Engineer: This site confronts a binder with a cluster of arginines, a lone aspartate, and a tryptophan beside a short loop, so it has charges of both signs and a nonpolar ring to deal with. The target is a MerR family transcriptional regulator from Paenibacillus, and the binder is a nanobody.

Target sequence: MSEFVTIDKLSTQIGLTSRTLRHWEAQGLFKSHREASSGWRIYDEHAILAIRITALLRKLDISIKDIGIVQFILRNPSLHKKNARSASFYN

Starting nanobody: EVQLVESGGGLVQAGGSLRLSCVASGIDSDLDRTAWYRQPPGNERDWVATIDDDELNYADSVKGRFTVSRDNAKNTLYLQMNSLEPEDTATYYCWDNDHKIWGQGTLVTVSS

In silico complex, binder last:
Amino acid sequence: MSEFVTIDKLSTQIGLTSRTLRHWEAQGLFKSHREASSGWRIYDEHAILAIRITALLRKLDISIKDIGIVQFILRNPSLHKKNARSASFYN
Amino acid sequence: EVQLVESGGGLVQAGGSLRLSCVASGIDSDLDRTAWYRQPPGNERDWVATIDDDELNYADSVKGRFTVSRDNAKNTLYLQMNSLEPEDTATYYCWDNDHKIWGQGTLVTVSS
Repeated sequence: MSEFVTIDKLSTQIGLTSRTLRHWEAQGLFKSHREASSGWRIYDEHAILAIRITALLRKLDISIKDIGIVQFILRNPSLHKKNARSASFYN
Repeated sequence: EVQLVESGGGLVQAGGSLRLSCVASGIDSDLDRTAWYRQPPGNERDWVATIDDDELNYADSVKGRFTVSRDNAKNTLYLQMNSLEPEDTATYYCWDNDHKIWGQGTLVTVSS
């Protein structure tokens, strides 16, 4: 339950615009919280990790849709185990 | 270069309504991330409401009474204040988060 980071600080730290981060969130790639005293977006460690993974996958030209599938699987390990067994037979 | 100018403040009786405006000039983009704050006499500046893209958020003390909105065609933010109470007396400021700039403020006085 460590730290929350504002969108402005995170944008500076990772070198992406706040507009990019807001766009990715609107596509469902991760979720932000709202600071109770200001209503502004803040991110916990799980969201920051998802953002960094998204940034890496985008550099590899992975589509937003496919990144969404990856993020969903990472959040649901039981689905990953099922999909891994099934996928071994088909690609 | 970027300026915010608030207007619409004044003296109003408790239970009344006021609409504040904040006109932005020198802006080269939409007003996507903006907020209203207020400073009661002799107190610190308190958050009132925030527009963050299409999401609107309000301080608990004003929920259901105040409505924030924007008109990007006019580069203007609005704060509709209904059911005003004497505790709403304050200087109201608009804030543009992308440019980190405050307006000059407009005084709202609510008499009992």

How do they meet?

Analyst: All structures and outcomes here are computed, from evaluating predicted interfaces, and none is measured. Numbering runs sequentially along each chain, without an antibody scheme.

The binder's D32 in CDR1 and D52, D53 and E55 in CDR2 face the target's R19, R22, R34 and R41. Binder R33 in CDR1 joins N97 and K100 in CDR3 around target D8. Framework W47 and CDR2's T50 lie against the target's S37 to G39 stretch, and several binder side chains surround target W40.

Engineer: What about W95->F/K100->H in CDR3? W95 grazes target W40, and K100 forms a salt bridge with target D8.

Analyst: The mutant scores below the starting design, which remains the current lead. It has no reliable pose, so any reason is inference. Histidine is shorter than lysine and mostly neutral, and may pair poorly with D8, though either mutation could be responsible.

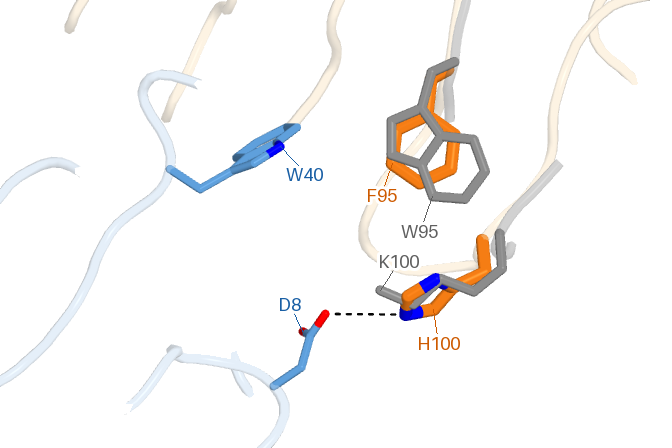
W95->F/K100->H near target D8 and W40, with old side chains gray, new ones orange and target residues blue. Only one of the repeated predictions is pictured each time, with dashes for its possible hydrogen bonds; the text counts only contacts that most of the models share.

Engineer: In CDR2, D52 rests against target W40 and pairs with R41, while E55 pairs with target R34. How does D52->I/E55->W fare?

Analyst: It is predicted to be severely damaging, and its placement is uncertain. Replacing both acids with bulky nonpolar groups probably leaves those arginines without polar partners.

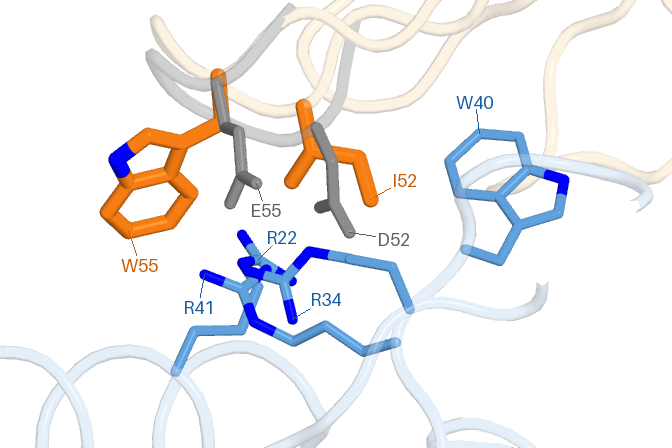
D52->I/E55->W laid onto the earlier pose, with target R22, R34, W40 and R41.

Engineer: R33->K keeps a positive charge. Binder R33 bridges to target D8, hydrogen-bonds to S18, and lies against W40 and the like-charged R22. What happens?

Analyst: This scores below the current lead, with no dependable pose. Charge alone seems insufficient: arginine's flat guanidinium group can stack and donate hydrogen bonds in ways lysine cannot.

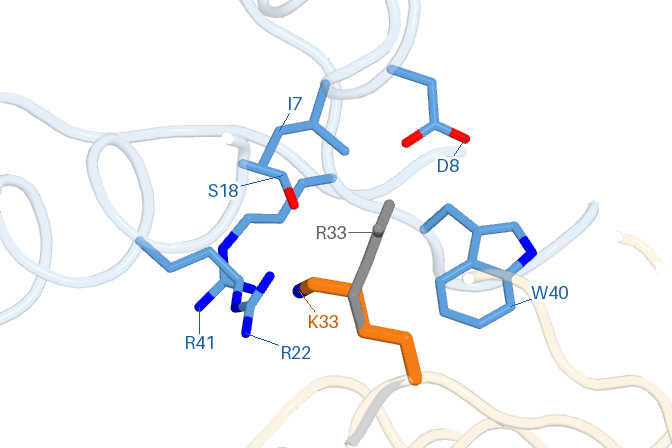
R33->K laid onto the earlier pose, with target I7, D8, S18, R22, W40 and R41.

Engineer: And A35->Q/E55->K? Binder A35 only brushes target W40, and E55 has its salt bridge to target R34.

Analyst: That mutant scores far below the current lead, and its contacts are unresolved. Lysine may repel R34 and glutamine may crowd W40, but the effects cannot be separated.

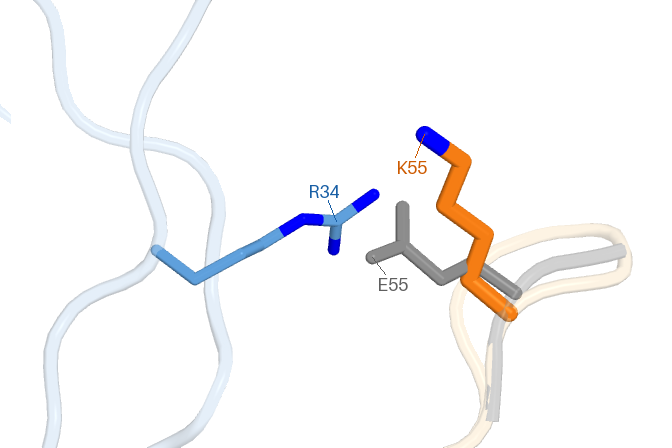
E55->K beside target R34.

Engineer: R33->Y/K100->S replaces both binder residues that form salt bridges with target D8. What is the prediction?

Analyst: The pair is predicted to be damaging. No clear binding geometry emerges, possibly because neither new side chain can balance the aspartate's charge.

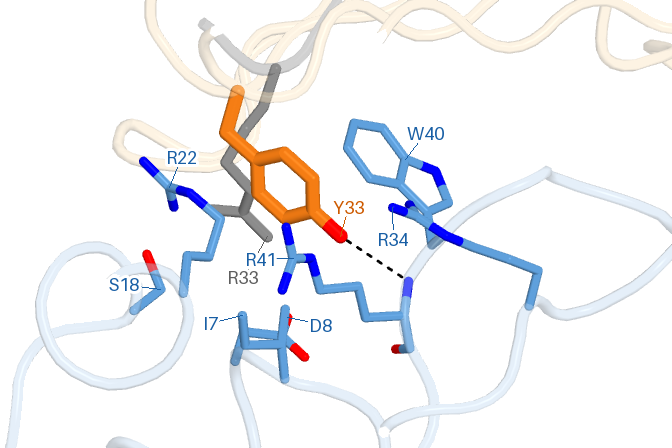
R33->Y among target I7, D8, S18, R22, R34, W40 and R41.

Engineer: Consider R33->K/T50->I. Binder R33 pairs with target D8, while T50 hydrogen-bonds to the target's S38 backbone and touches G39 and W40.

Analyst: It scores below the current lead and cannot be placed confidently. Isoleucine lacks threonine's hydroxyl, but R33->K is unfavorable by itself, so the cost of T50->I is unknown.

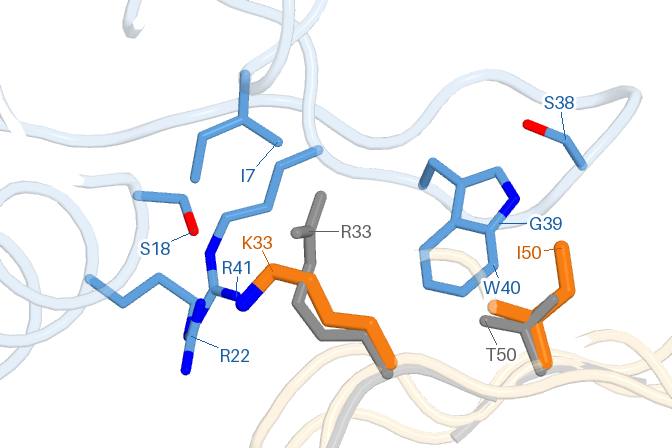
R33->K/T50->I laid onto the earlier pose, with target residues including R22, S38, G39 and W40.

Engineer: Binder D53 forms salt bridges with target R22 and R41. What does D53->V do?

Analyst: It is predicted to be tolerated, scoring about level with the current lead, and is not carried forward. Valine gives up both bridges and touches target S18. Binder D52 gains backbone hydrogen bonding with target R41, while binder R33 leaves target S18 and R22 and presses against D8. Those gains, with less repulsion between arginines, may offset the loss.

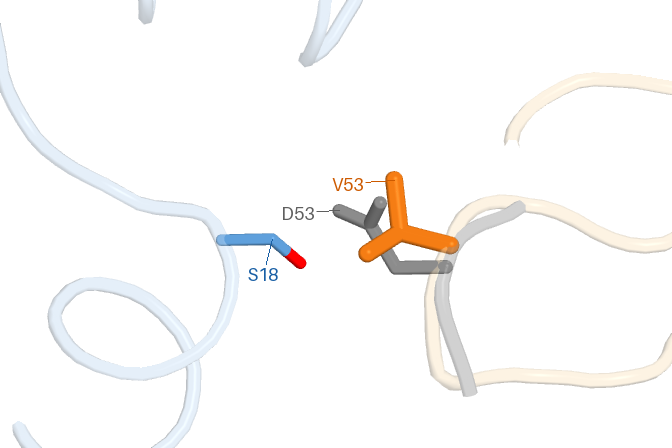
D53->V near target S18, with the old binder laid onto the new pose.

Engineer: How about I51->V/D53->N? Binder I51 has marginal contact with target W40, and D53 holds those same arginines.

Analyst: This combination is predicted to be damaging, and yields no trustworthy pose. Lost charge alone cannot explain it, since valine at 53 is tolerated, and the contacts offer no other clear cause.

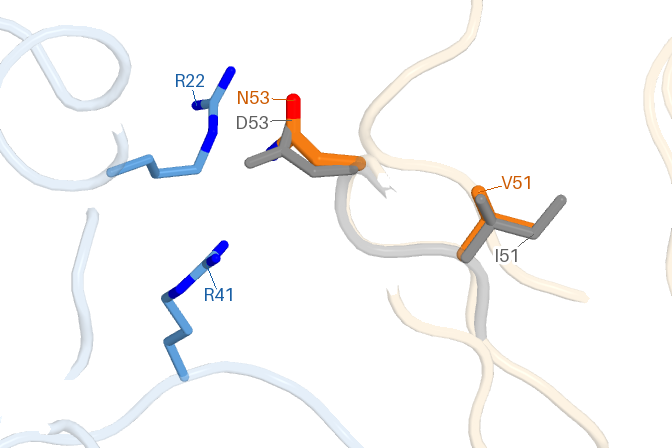
I51->V/D53->N laid onto the earlier pose, with target R22 and R41.

Engineer: Binder D32 pairs with target R19 and R22, and K100 with target D8. What comes of D32->T/K100->R?

Analyst: The mutant scores below the current lead, its orientation unsettled. Threonine cannot form D32's salt bridges, a plausible cost, although the bulkier arginine at 100 may also matter.

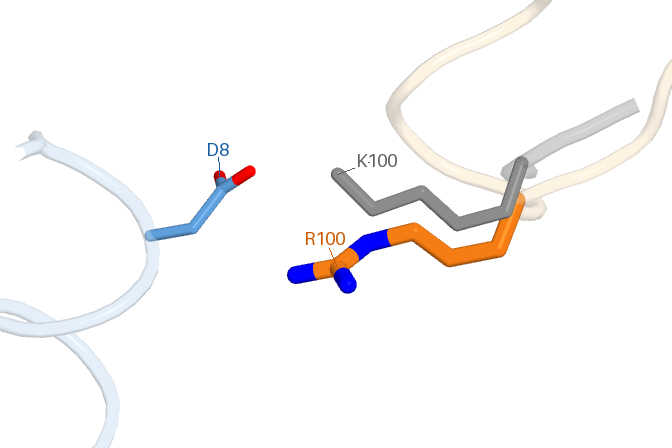
K100->R beside target D8.

Engineer: And N57->P/K100->R? Binder N57 lightly touches target R34 and G39, and K100 is D8's partner.

Analyst: It is predicted to be damaging, with no firm pose to inspect. Proline restricts the backbone and might distort CDR2. Both mutants carrying K100->R lose ground, but neither isolates it.

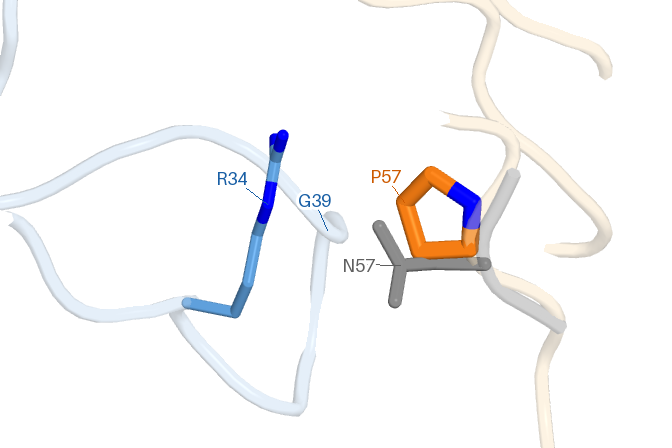
N57->P near target R34 and G39.

Engineer: L56->T changes a CDR2 residue with no consistent target contact. How does it compare?

Analyst: It scores above the starting design and becomes the current lead. T56 has no stable contact either, so the contacts do not explain the gain.

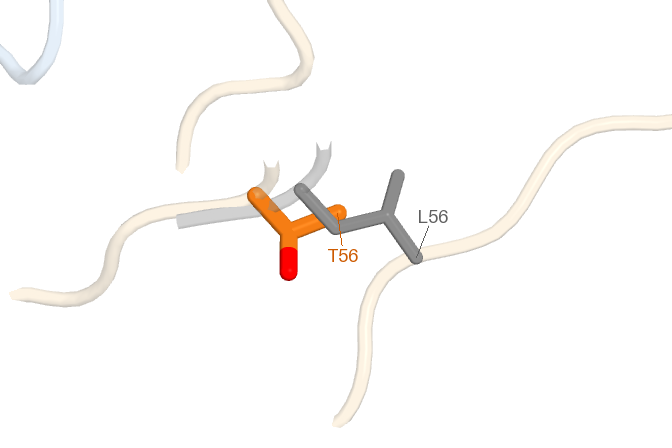
L56->T, with no target residue close enough to draw.

Engineer: On that background comes E55->T/N97->Q. Binder E55 pairs with target R34, while N97 hydrogen-bonds to target D8 and touches W40.

Analyst: Together they are predicted to be advantageous, and both join the current lead. T55 stays against R34, with a hydrogen bond replacing the salt bridge. Q97 keeps asparagine's contacts and also nestles against D8. Its extra methylene may improve the fit, though the credit cannot be divided. Position 55 apparently does not require a negative charge.

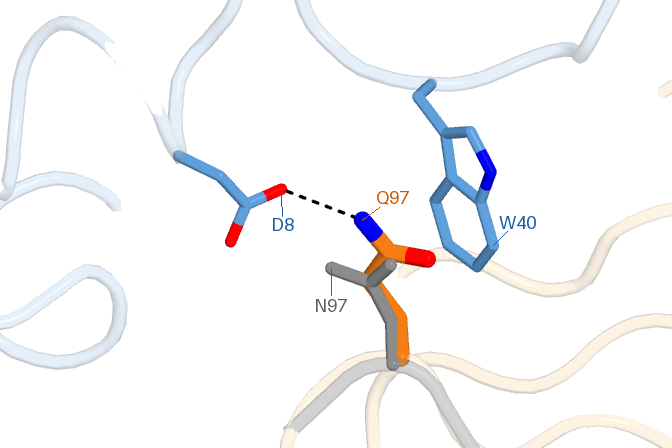
N97->Q with target D8 and W40.

Engineer: What about D52->E/N57->V? Binder D52 contacts target W40 and bridges to R41, and N57 now rests on target G39.

Analyst: This mutant scores above the current lead and replaces it. E52 keeps W40, reaches target R22, and forms salt bridges with both R34 and R41. V57 lies against R34 as well as G39, while binder R33 loses its hydrogen bond to target S18. Glutamate's longer reach probably suits the spread of arginines, and valine may add useful nonpolar contact, but neither appears alone.

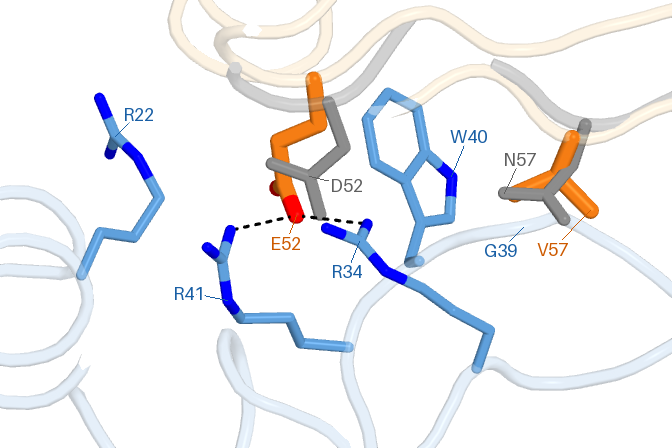
D52->E/N57->V with target R22, R34, G39, W40 and R41.

Engineer: Take T50->V/D53->Q. Binder T50 bonds to the target's S38 backbone, and D53 pairs with target R22 and R41.

Analyst: The result scores far below the current lead, without a credible pose. Valine has threonine's shape but no hydroxyl, which suggests the backbone bond matters. Glutamine at 53 could also fit poorly.

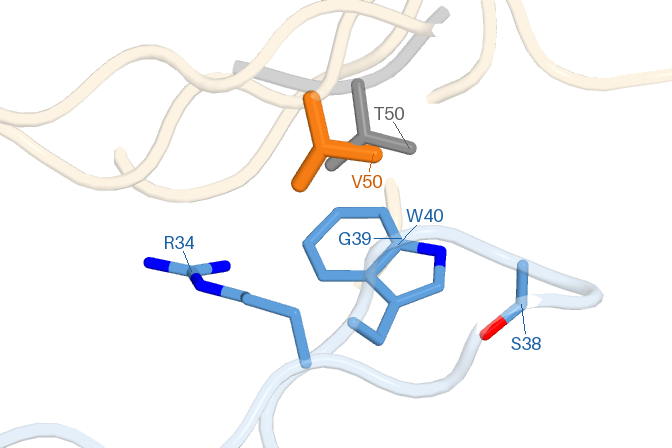
T50->V near target R34, S38, G39 and W40.

Engineer: In R33->K/A35->R, both original binder residues now lie against target W40, and R33 still pairs with D8. What is the outcome?

Analyst: It is predicted to be strongly damaging, and the new contacts are indeterminate. Beyond the likely cost of lysine, a long cation at 35 may be hard to accommodate beside W40 on an already positive surface.

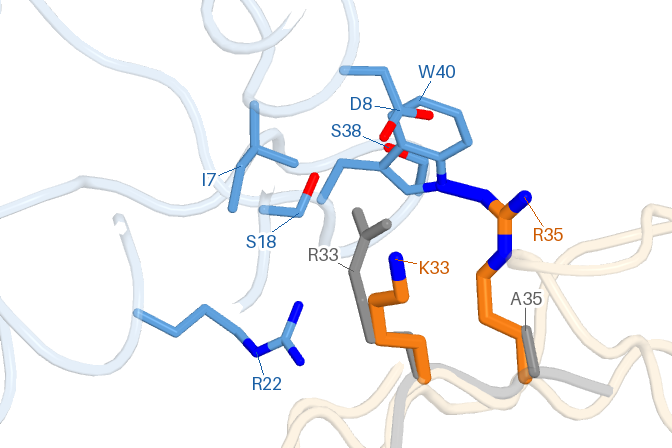
R33->K/A35->R with target I7, D8, S18, R22, S38 and W40.

Engineer: And A35->W alone, replacing the methyl group that touches target W40?

Analyst: That scores below the current lead. W35 contacts W40 and hydrogen-bonds to the target's S38 backbone, but binder T50 loses its own bond there and its contact with G39, and binder R33 comes off W40. The large ring seems to gain contacts by displacing its neighbors.

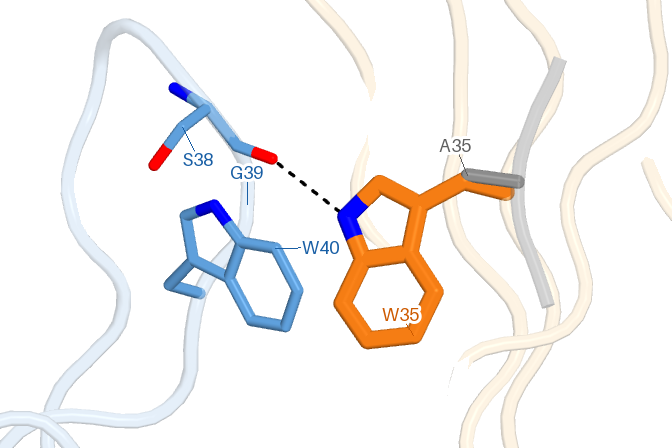
A35->W beside target S38, G39 and W40.

Engineer: What does R33->Y/D98->T give? Binder R33 pairs with target D8 and touches R22 and W40, while D98 in CDR3 skims target S18.

Analyst: The pair is predicted to be heavily damaging. Y33 touches D8 and W40 without a salt bridge, and T98 has no steady partner. Binder E52 gains contact with target I7 and a bond to the R41 backbone, and binder D53 bonds to S18. However, binder D30 and D32 both lose salt bridges to target R19, and A35 parts from W40. The lost charge pairs probably outweigh the additions.

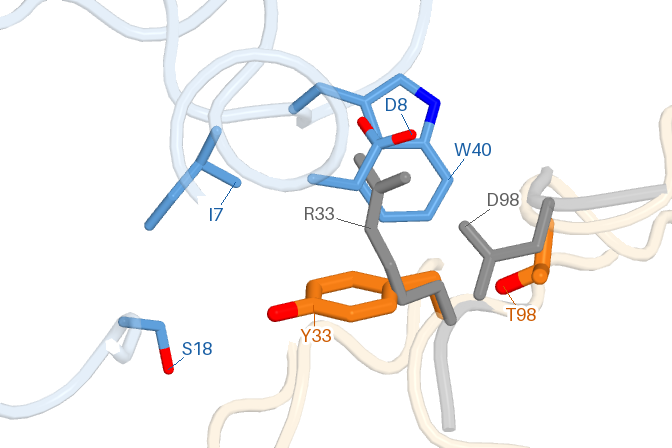
R33->Y/D98->T with target I7, D8, S18 and W40, the old binder laid onto the new pose.

Engineer: Which design is best overall?

Analyst: The one carrying D52->E/E55->T/L56->T/N57->V/N97->Q. It scores far above the start, and its predicted interface is confident.

Final nanobody: EVQLVESGGGLVQAGGSLRLSCVASGIDSDLDRTAWYRQPPGNERDWVATIEDDTTVYADSVKGRFTVSRDNAKNTLYLQMNSLEPEDTATYYCWDQDHKIWGQGTLVTVSS

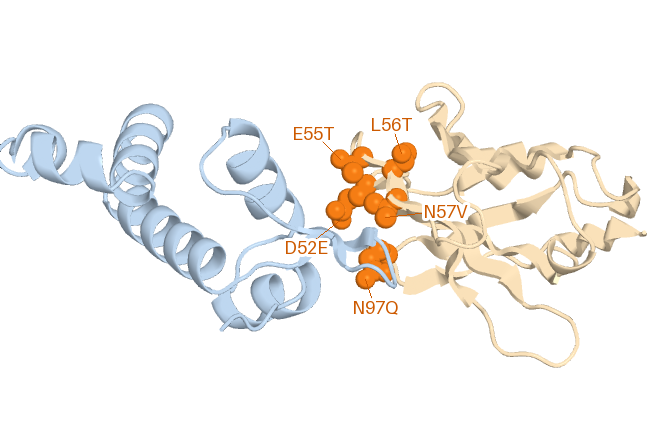
The whole final complex, with the target pale blue, the binder pale orange and the side chains that differ from the start as orange spheres.

Engineer: So what does this target want from a binder?

Analyst: The predictions favor acids facing its arginines: binder D30 and D32 at target R19, the longer E52 between R34 and R41, and D53 at R22 and R41, although valine is tolerated at 53 in the starting design. They favor binder R33 and Q97 for engaging target D8 and W40 together. Along the target's loop, binder W47 and T50 supply hydrogen bonds to the S38 backbone, while a small A35 fits beside W40. Compact, neutral T55 and V57 suit the surface around target R34, and threonine is preferred to leucine at 56 for reasons the contacts leave open.

The predictions argue against lysine or tyrosine at 33 and against bulk at 35. With less certainty, because those mutations come in pairs, they also discourage removing the acid at 32 or 52, losing the hydroxyl at 50, putting lysine or tryptophan at 55 or proline at 57, and replacing K100, even though that lysine is not among the final design's main contacts.